# Side-chain choices in a minibinder against a DUF4375 protein

The target is a DUF4375 domain-containing protein, or possibly one domain of it. Its binding site is almost entirely helical and mixes charged, polar and hydrophobic residues.

Target sequence: MPKKATTTDAELILKLYDLRRETEMRKARNWWGNEFWPQSADDLIRIATSFGSQENAWLRQVAGYWDMAASLVLRGALSEELFLEPGNSGELFFTFAKVEPYVQEFREKMQSPEAFVNIERLVTKTEQTRERFARMKERIAAFQKRRADVAKAS

Starting minibinder, 68 residues: SVDFGLNLTTNSKLFALMIADEAEDEGEEDAIKFFVQVFDLEDLSPETAKQVFDQMVEQGREFLASVQ

Here is the predicted structure of the unmutated complex.
Amino acid sequence: MPKKATTTDAELILKLYDLRRETEMRKARNWWGNEFWPQSADDLIRIATSFGSQENAWLRQVAGYWDMAASLVLRGALSEELFLEPGNSGELFFTFAKVEPYVQEFREKMQSPEAFVNIERLVTKTEQTRERFARMKERIAAFQKRRADVAKAS
Amino acid sequence: SVDFGLNLTTNSKLFALMIADEAEDEGEEDAIKFFVQVFDLEDLSPETAKQVFDQMVEQGREFLASVQ
Repeated sequence: MPKKATTTDAELILKLYDLRRETEMRKARNWWGNEFWPQSADDLIRIATSFGSQENAWLRQVAGYWDMAASLVLRGALSEELFLEPGNSGELFFTFAKVEPYVQEFREKMQSPEAFVNIERLVTKTEQTRERFARMKERIAAFQKRRADVAKAS
Repeated sequence: SVDFGLNLTTNSKLFALMIADEAEDEGEEDAIKFFVQVFDLEDLSPETAKQVFDQMVEQGREFLASVQ
């Protein structure tokens, strides 16, 4: 039988929540959602190599947070069922869907095969996570189309 | 209707529309949780969060209609 989530799992979920509510992480998450819209692997590489910049720090903080959370799930240290509740992990799917088209080229050019690997493994692990991720990619595509339409009208 | 004093950028309005698409597919409650997390509004009651979400979606739809 699958292992039930424990109070230790609940404590980890609460800790993960607390970590992403830290003041600088809240700014980074807001930036990722509202301002960070890469259109190529080179856009992502430019930020990733702009050492000392605020965007570089925010990129590393958001990506590192979700990759660490995914690693805990994949290694069985955190209940997958509990973590995959939308309130706990919906942002993980959004975060990765924004960069996923560029991640292969990013890994190659940066010689960083580990970049986003745990997030990718989690969103592709099961039929359910793959369907959820596919829907998120569709929403991002619709958003980008709306942005392009607004730009043509201006 | 109640004006919550939000300063809405074009990206914020369009992002609210993306969240509205998620609400239709995944359920409104979880979509609004995601919305308040990204907009740093998690201190709002569930009732107020819904009102703010609905207002932003309405503004997004009106904005898209205005730029045809």

All structures here are computed, so read every effect on binding as a prediction rather than a measurement. Each variant is made from the best design so far and compared with it, and mutations are always in the binder.

## 1. L64Y

The starting design cannot be placed reliably on the target, so L64 in helix 3 has no assignable contacts. What does tyrosine do here?

L64Y far outperforms the start in silico and is kept. Y64 rests against the target's R146 and D149 and hydrogen bonds to D149. A ring tipped with a hydroxyl probably supplies an anchor that leucine cannot.

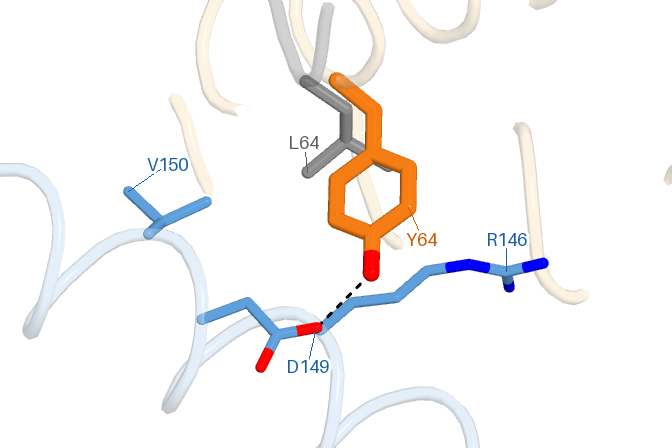
L64Y beside target R146, D149 and V150, with the old side chain gray, the new one orange and target residues blue. These views use one predicted model apiece and draw its polar contacts as dashes; the text follows the consensus of the predictions, so the two can differ.

## 2. L17V

L17 in helix 1 lies against the target's R146. What follows if it becomes valine?

The variant scores far below the best design so far, so leucine stays. No dependable binding arrangement emerges. Valine is shorter and less suited to helices, and either property could be responsible.

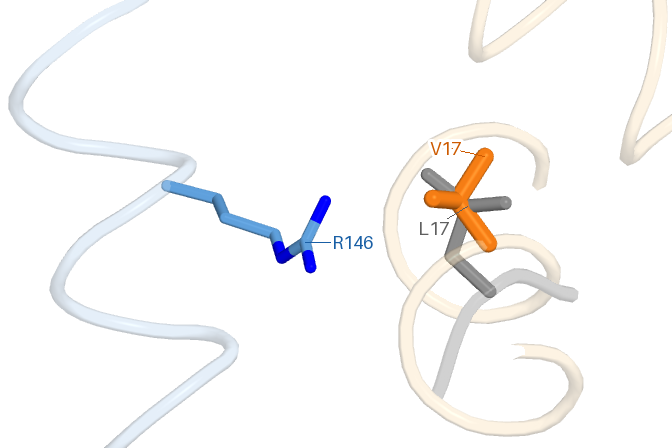
L17V with target R146.

## 3. I19Y and F34E

I19 in helix 1 has no consistent partner, while F34 in helix 2 touches target G90, F94 and M136. How do I19Y and F34E fare together?

The pair is predicted to boost binding and is carried forward. Y19 only grazes target F94 and M136, whereas E34 meets P86 and G90 and forms a salt bridge with R132. Binder M18, E22 and V38 gain contacts, and D25 loses its bridge to target R139. The new charge pair may help, but neither mutation can be credited alone.

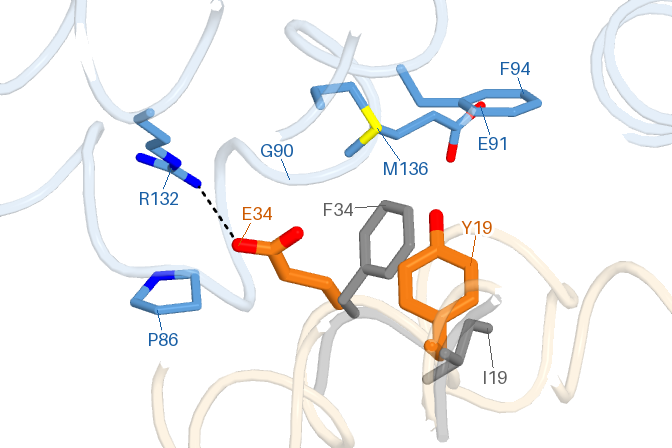
F34E and I19Y among target P86, G90, E91, F94, R132 and M136.

## 4. S12Q

S12 in helix 1 makes no lasting contact with the target. Does glutamine change anything?

S12Q scores above the best design so far and is retained. Q12 merely brushes target N34, while binder N11 gains contact with target F143. The benefit may be indirect, since these small changes do not clearly explain it.

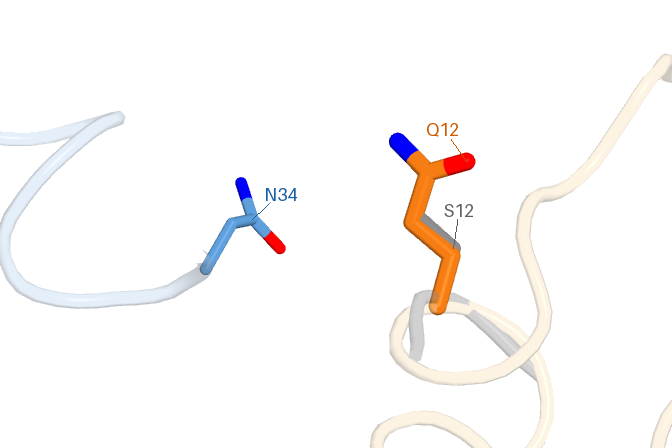
S12Q with target N34.

## 5. F15L

F15 in helix 1 sits against target G33, W37, F94 and F143. How does leucine compare?

F15L is predicted to be advantageous and joins the design. Leucine gives up G33 but keeps the aromatic partners. Binder T9 gains a hydrogen bond to target N34, and binder E26 a salt bridge to target R139. A smaller hydrophobic side chain may let the helix settle more comfortably.

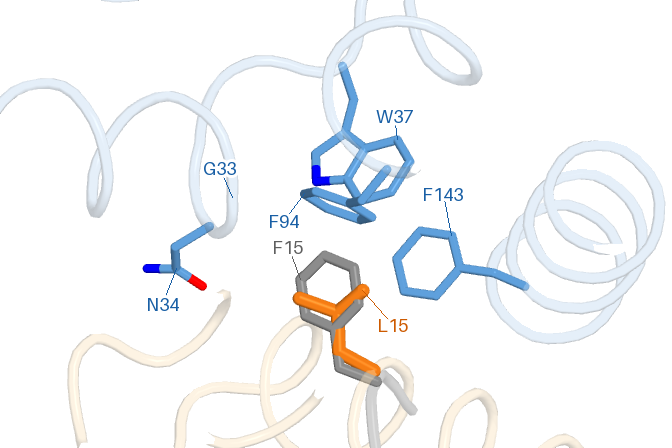
F15L among target G33, N34, W37, F94 and F143.

## 6. Q37E and E42H

Q37 in helix 2 hydrogen bonds to the target backbone at G87, N88, G90 and E91. Loop residue E42 touches target Y17 and forms salt bridges with R20 and R29. What comes of combining Q37E and E42H?

The variant underperforms in silico, and neither mutation is kept. E37 pairs with target R20 but loses those backbone bonds and sits near the negative E91. H42 touches target Y17 and R21 and hydrogen bonds to R29, without the salt bridges. Repulsion and lost polar contacts are both plausible causes, and the mutations cannot be separated.

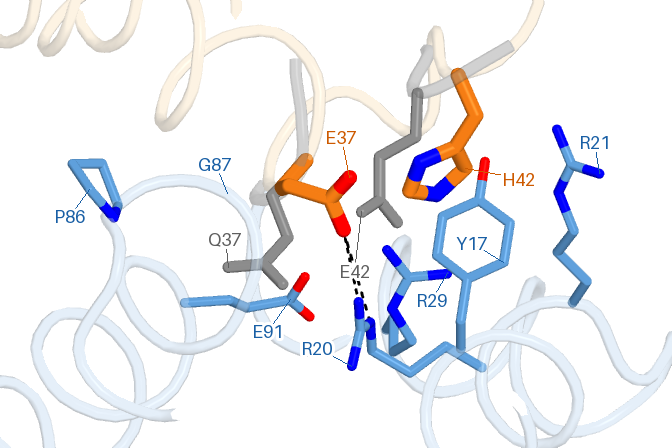
Q37E and E42H among target Y17, R20, R21, R29, P86, G87 and E91.

## 7. D25E

In the best design so far, D25 in helix 1 rests against target R139 and again forms a salt bridge with it. Does a longer acid matter?

D25E scores about level, so aspartate remains. The bridge survives, suggesting that charge matters more than reach here.

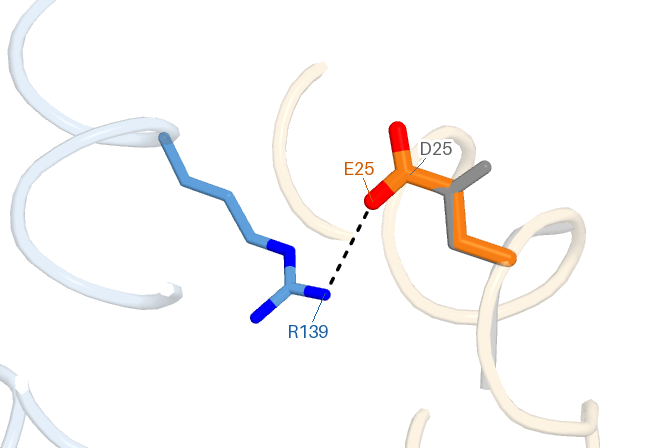
D25E with target R139.

## 8. L15M

Binder L15 nestles among target W37, F94 and F143. What is the effect of methionine?

L15M is predicted to be tolerated, with no clear gain, and is not adopted. M15 keeps these partners and adds G33, while binder E26 loses its bridge to target R139. The patch seems to accept either aliphatic side chain more readily than phenylalanine.

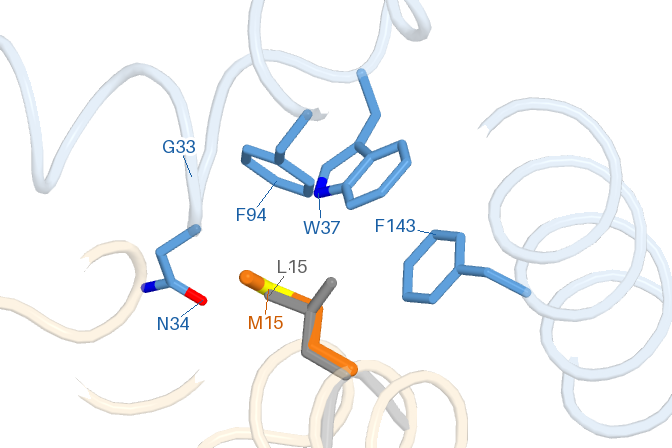
L15M among target G33, N34, W37, F94 and F143.

## 9. N11M

N11 in helix 1 hydrogen bonds to the backbone of target N34 and touches F143. How does methionine fare in its place?

N11M is predicted to diminish binding sharply and is dropped. The binder can no longer be positioned with confidence. Methionine lacks the amide that makes this hydrogen bond, which probably helps locate the helix.

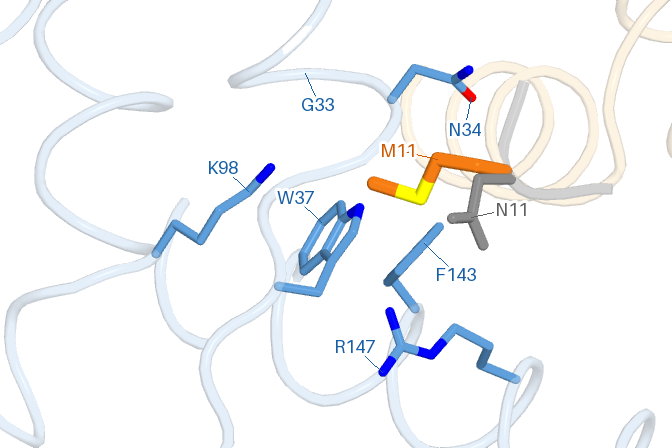
N11M, overlaid on the earlier design's pose, with target G33, N34, W37, K98, F143 and R147.

## 10. Q37M

Binder Q37 bonds to the target backbone around G87 and leans on E91. What happens when methionine replaces it?

The two designs perform alike in silico, and glutamine stays. M37 fits against target R20, W66, G87, N88, G90 and E91, and its own backbone still bonds to R29. Broader packing apparently offsets the lost side-chain hydrogen bonds.

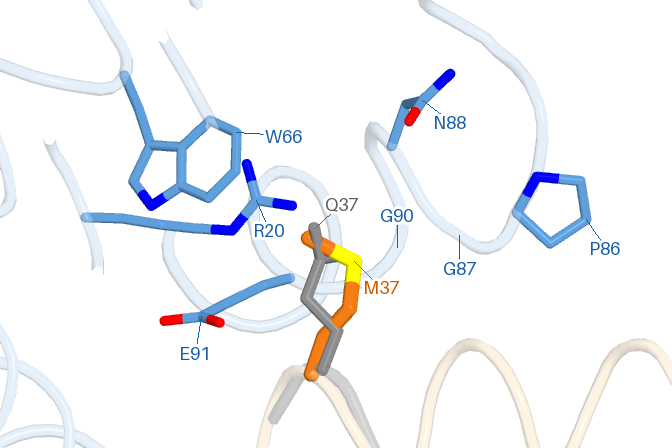
Q37M among target R20, W66, P86, G87, N88, G90 and E91.

## 11. E26D

E26 in helix 1 forms salt bridges with target R135 and R139. What does shortening it do?

Predicted binding hardly changes, so glutamate is retained. Aspartate reaches both arginines, whose flexible side chains can probably adjust to either length.

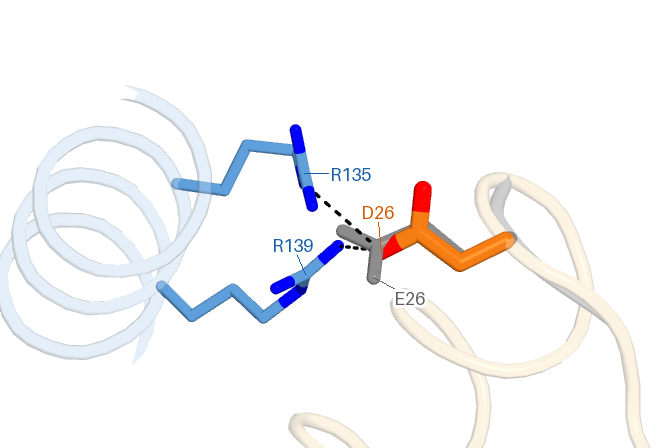
E26D with target R135 and R139.

## 12. F63E

F63 in helix 3 lies on target V150. How does swapping the ring for an acid turn out?

F63E scores on a par with the best design so far and is not kept. E63 scarcely reaches V150, while binder D43 gains contact with target R21. The ring's contact therefore looks dispensable.

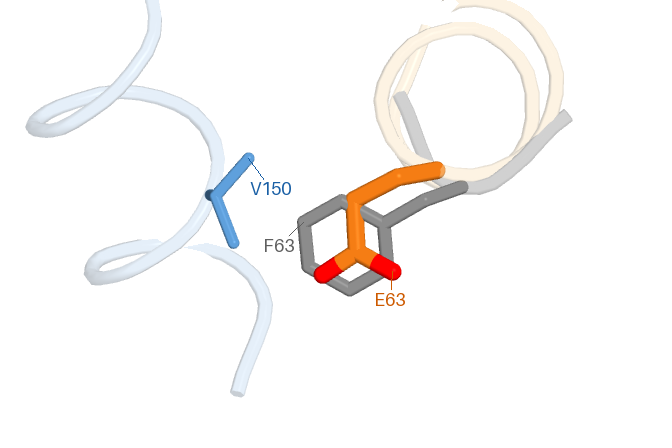
F63E with target V150.

## 13. V67F

V67, near the end of helix 3, also touches target V150. What does the larger phenylalanine do?

V67F is predicted to be neutral, leaving valine in place. F67 covers target V150 and A153, and binder Y64 gains contact with V150 as binder L14 loses it. Packing seems to be redistributed with little net benefit.

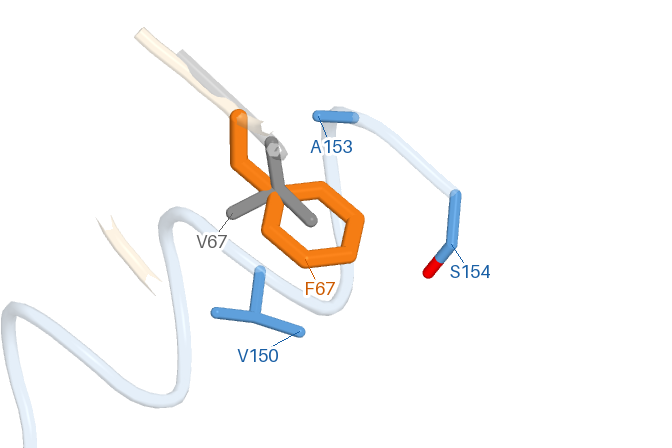
V67F with target V150, A153 and S154.

## 14. V38L

V38 in helix 2 contacts target E91 and F94. Is leucine any different?

It scores about the same, and valine stays. L38 keeps F94 but loses E91, suggesting that either aliphatic residue serves beside the ring.

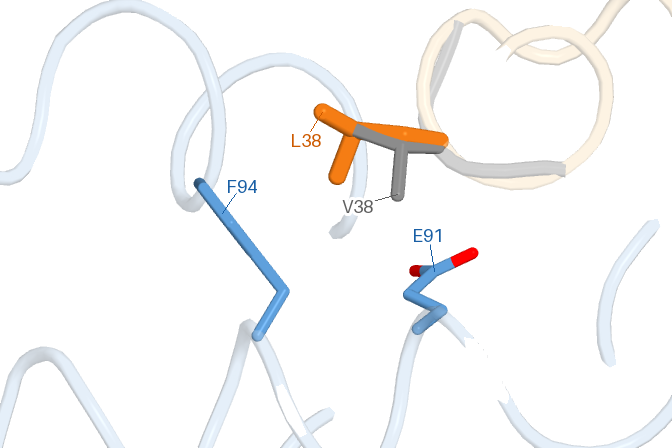
V38L with target E91 and F94.

## 15. D21W

D21 in helix 1 forms a salt bridge with target R146. What results from tryptophan here?

D21W is predicted to be severely damaging and is discarded. W21 lies against target R139 instead, and binder E26 loses its packing against target R135. The missing charge pair, the added bulk or both probably account for the drop.

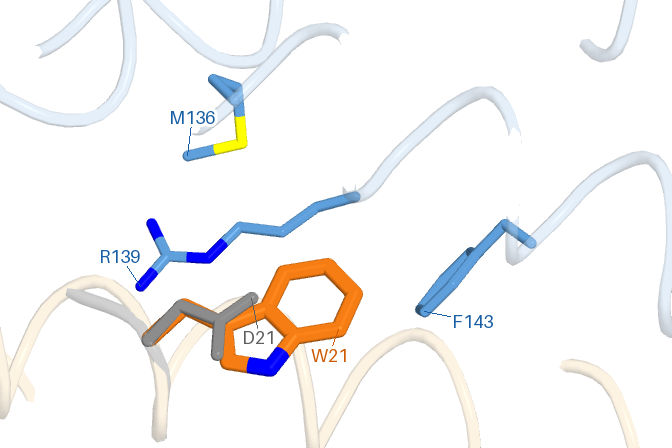
D21W, with the old binder overlaid on the new pose, beside target M136, R139 and F143.

## 16. Q37F

Binder Q37 bonds to target R29 through its backbone and to the stretch around G87 through its amide. How does phenylalanine compare?

Q37F underperforms by a wide margin in silico, so glutamine remains. F37 touches target G90 and E91 but makes none of those bonds, and binder T9 and V38 also lose contacts. Unlike flexible methionine, the rigid ring seems unable to compensate through packing.

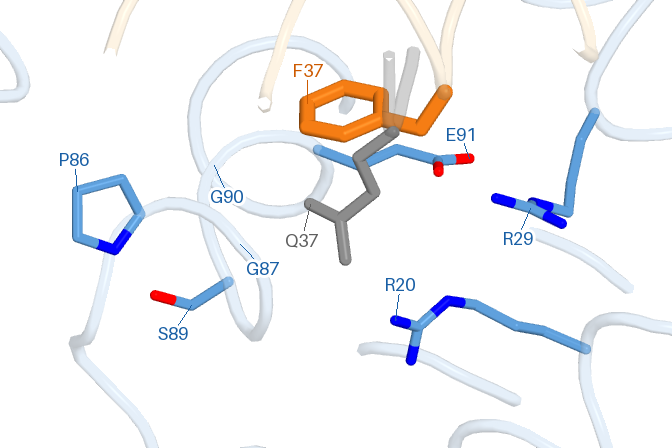
Q37F among target R20, R29, P86, G87, S89, G90 and E91.

## 17. E22F

E22 in helix 1 rests against target R139. What if it becomes phenylalanine?

The variant holds level in silico and is not carried forward. F22 also lies against R139, so this position probably offers surface contact more than charge.

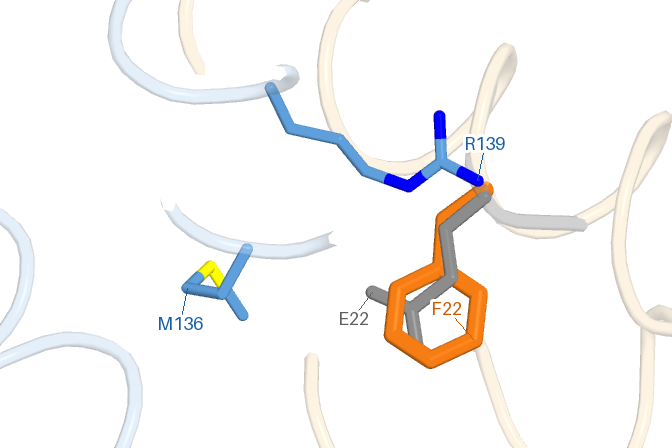
E22F with target M136 and R139.

## 18. D30R

D30 in helix 2 touches target P86. What does reversing its charge do?

D30R is predicted to leave binding about unchanged, and aspartate stays. R30 still touches P86, though it comes near the target's positive R132. The long side chain may have enough freedom to soften that repulsion.

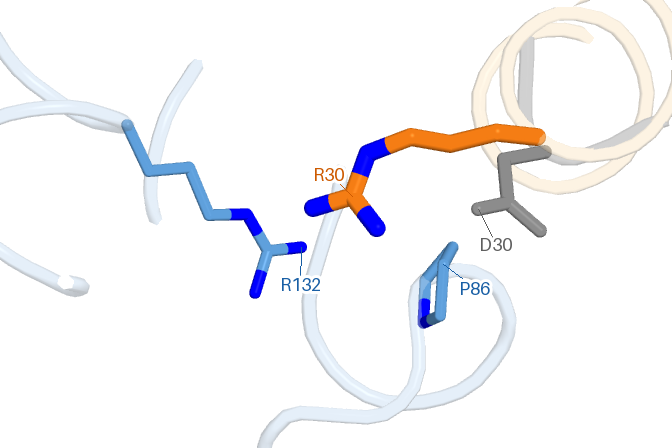
D30R with target P86 and R132.

## What the predictions favor

The best design overall is variant 5, which carries L64Y, I19Y, F34E, S12Q and F15L and scores far above the start.

Final sequence: SVDFGLNLTTNQKLLALMYADEAEDEGEEDAIKEFVQVFDLEDLSPETAKQVFDQMVEQGREFYASVQ

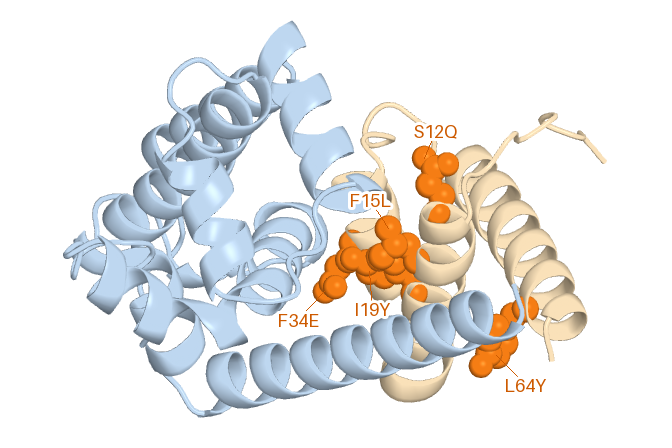
The final complex, with the target pale blue, the binder pale orange and side chains that differ from the start as orange spheres.

The predictions favor a hydrophobic center bordered by acids. Binder L14, L15, M18 and V38 cover the target surface around W37, F94 and F143, with leucine or methionine preferred to phenylalanine at position 15. Around it, binder D21 pairs with target R146, binder D25 and E26 with R139, and binder E34 with R132. The binder's loop acids D40, E42 and D43 face the target's R20, R21, R26 and R29.

Near target R146, the preferred binder residues are leucine at 17, aspartate at 21 and tyrosine at 64. Exposed target backbone is well served by asparagine at binder position 11 and glutamine at 37, although methionine can stand in at 37. Binder positions 22, 30, 38, 63 and 67 tolerate the substitutions tried, and 25 and 26 accept either acid.

For predicted binding, the changes to avoid are valine at 17, methionine at 11, tryptophan at 21, phenylalanine at 37, and Q37E combined with E42H.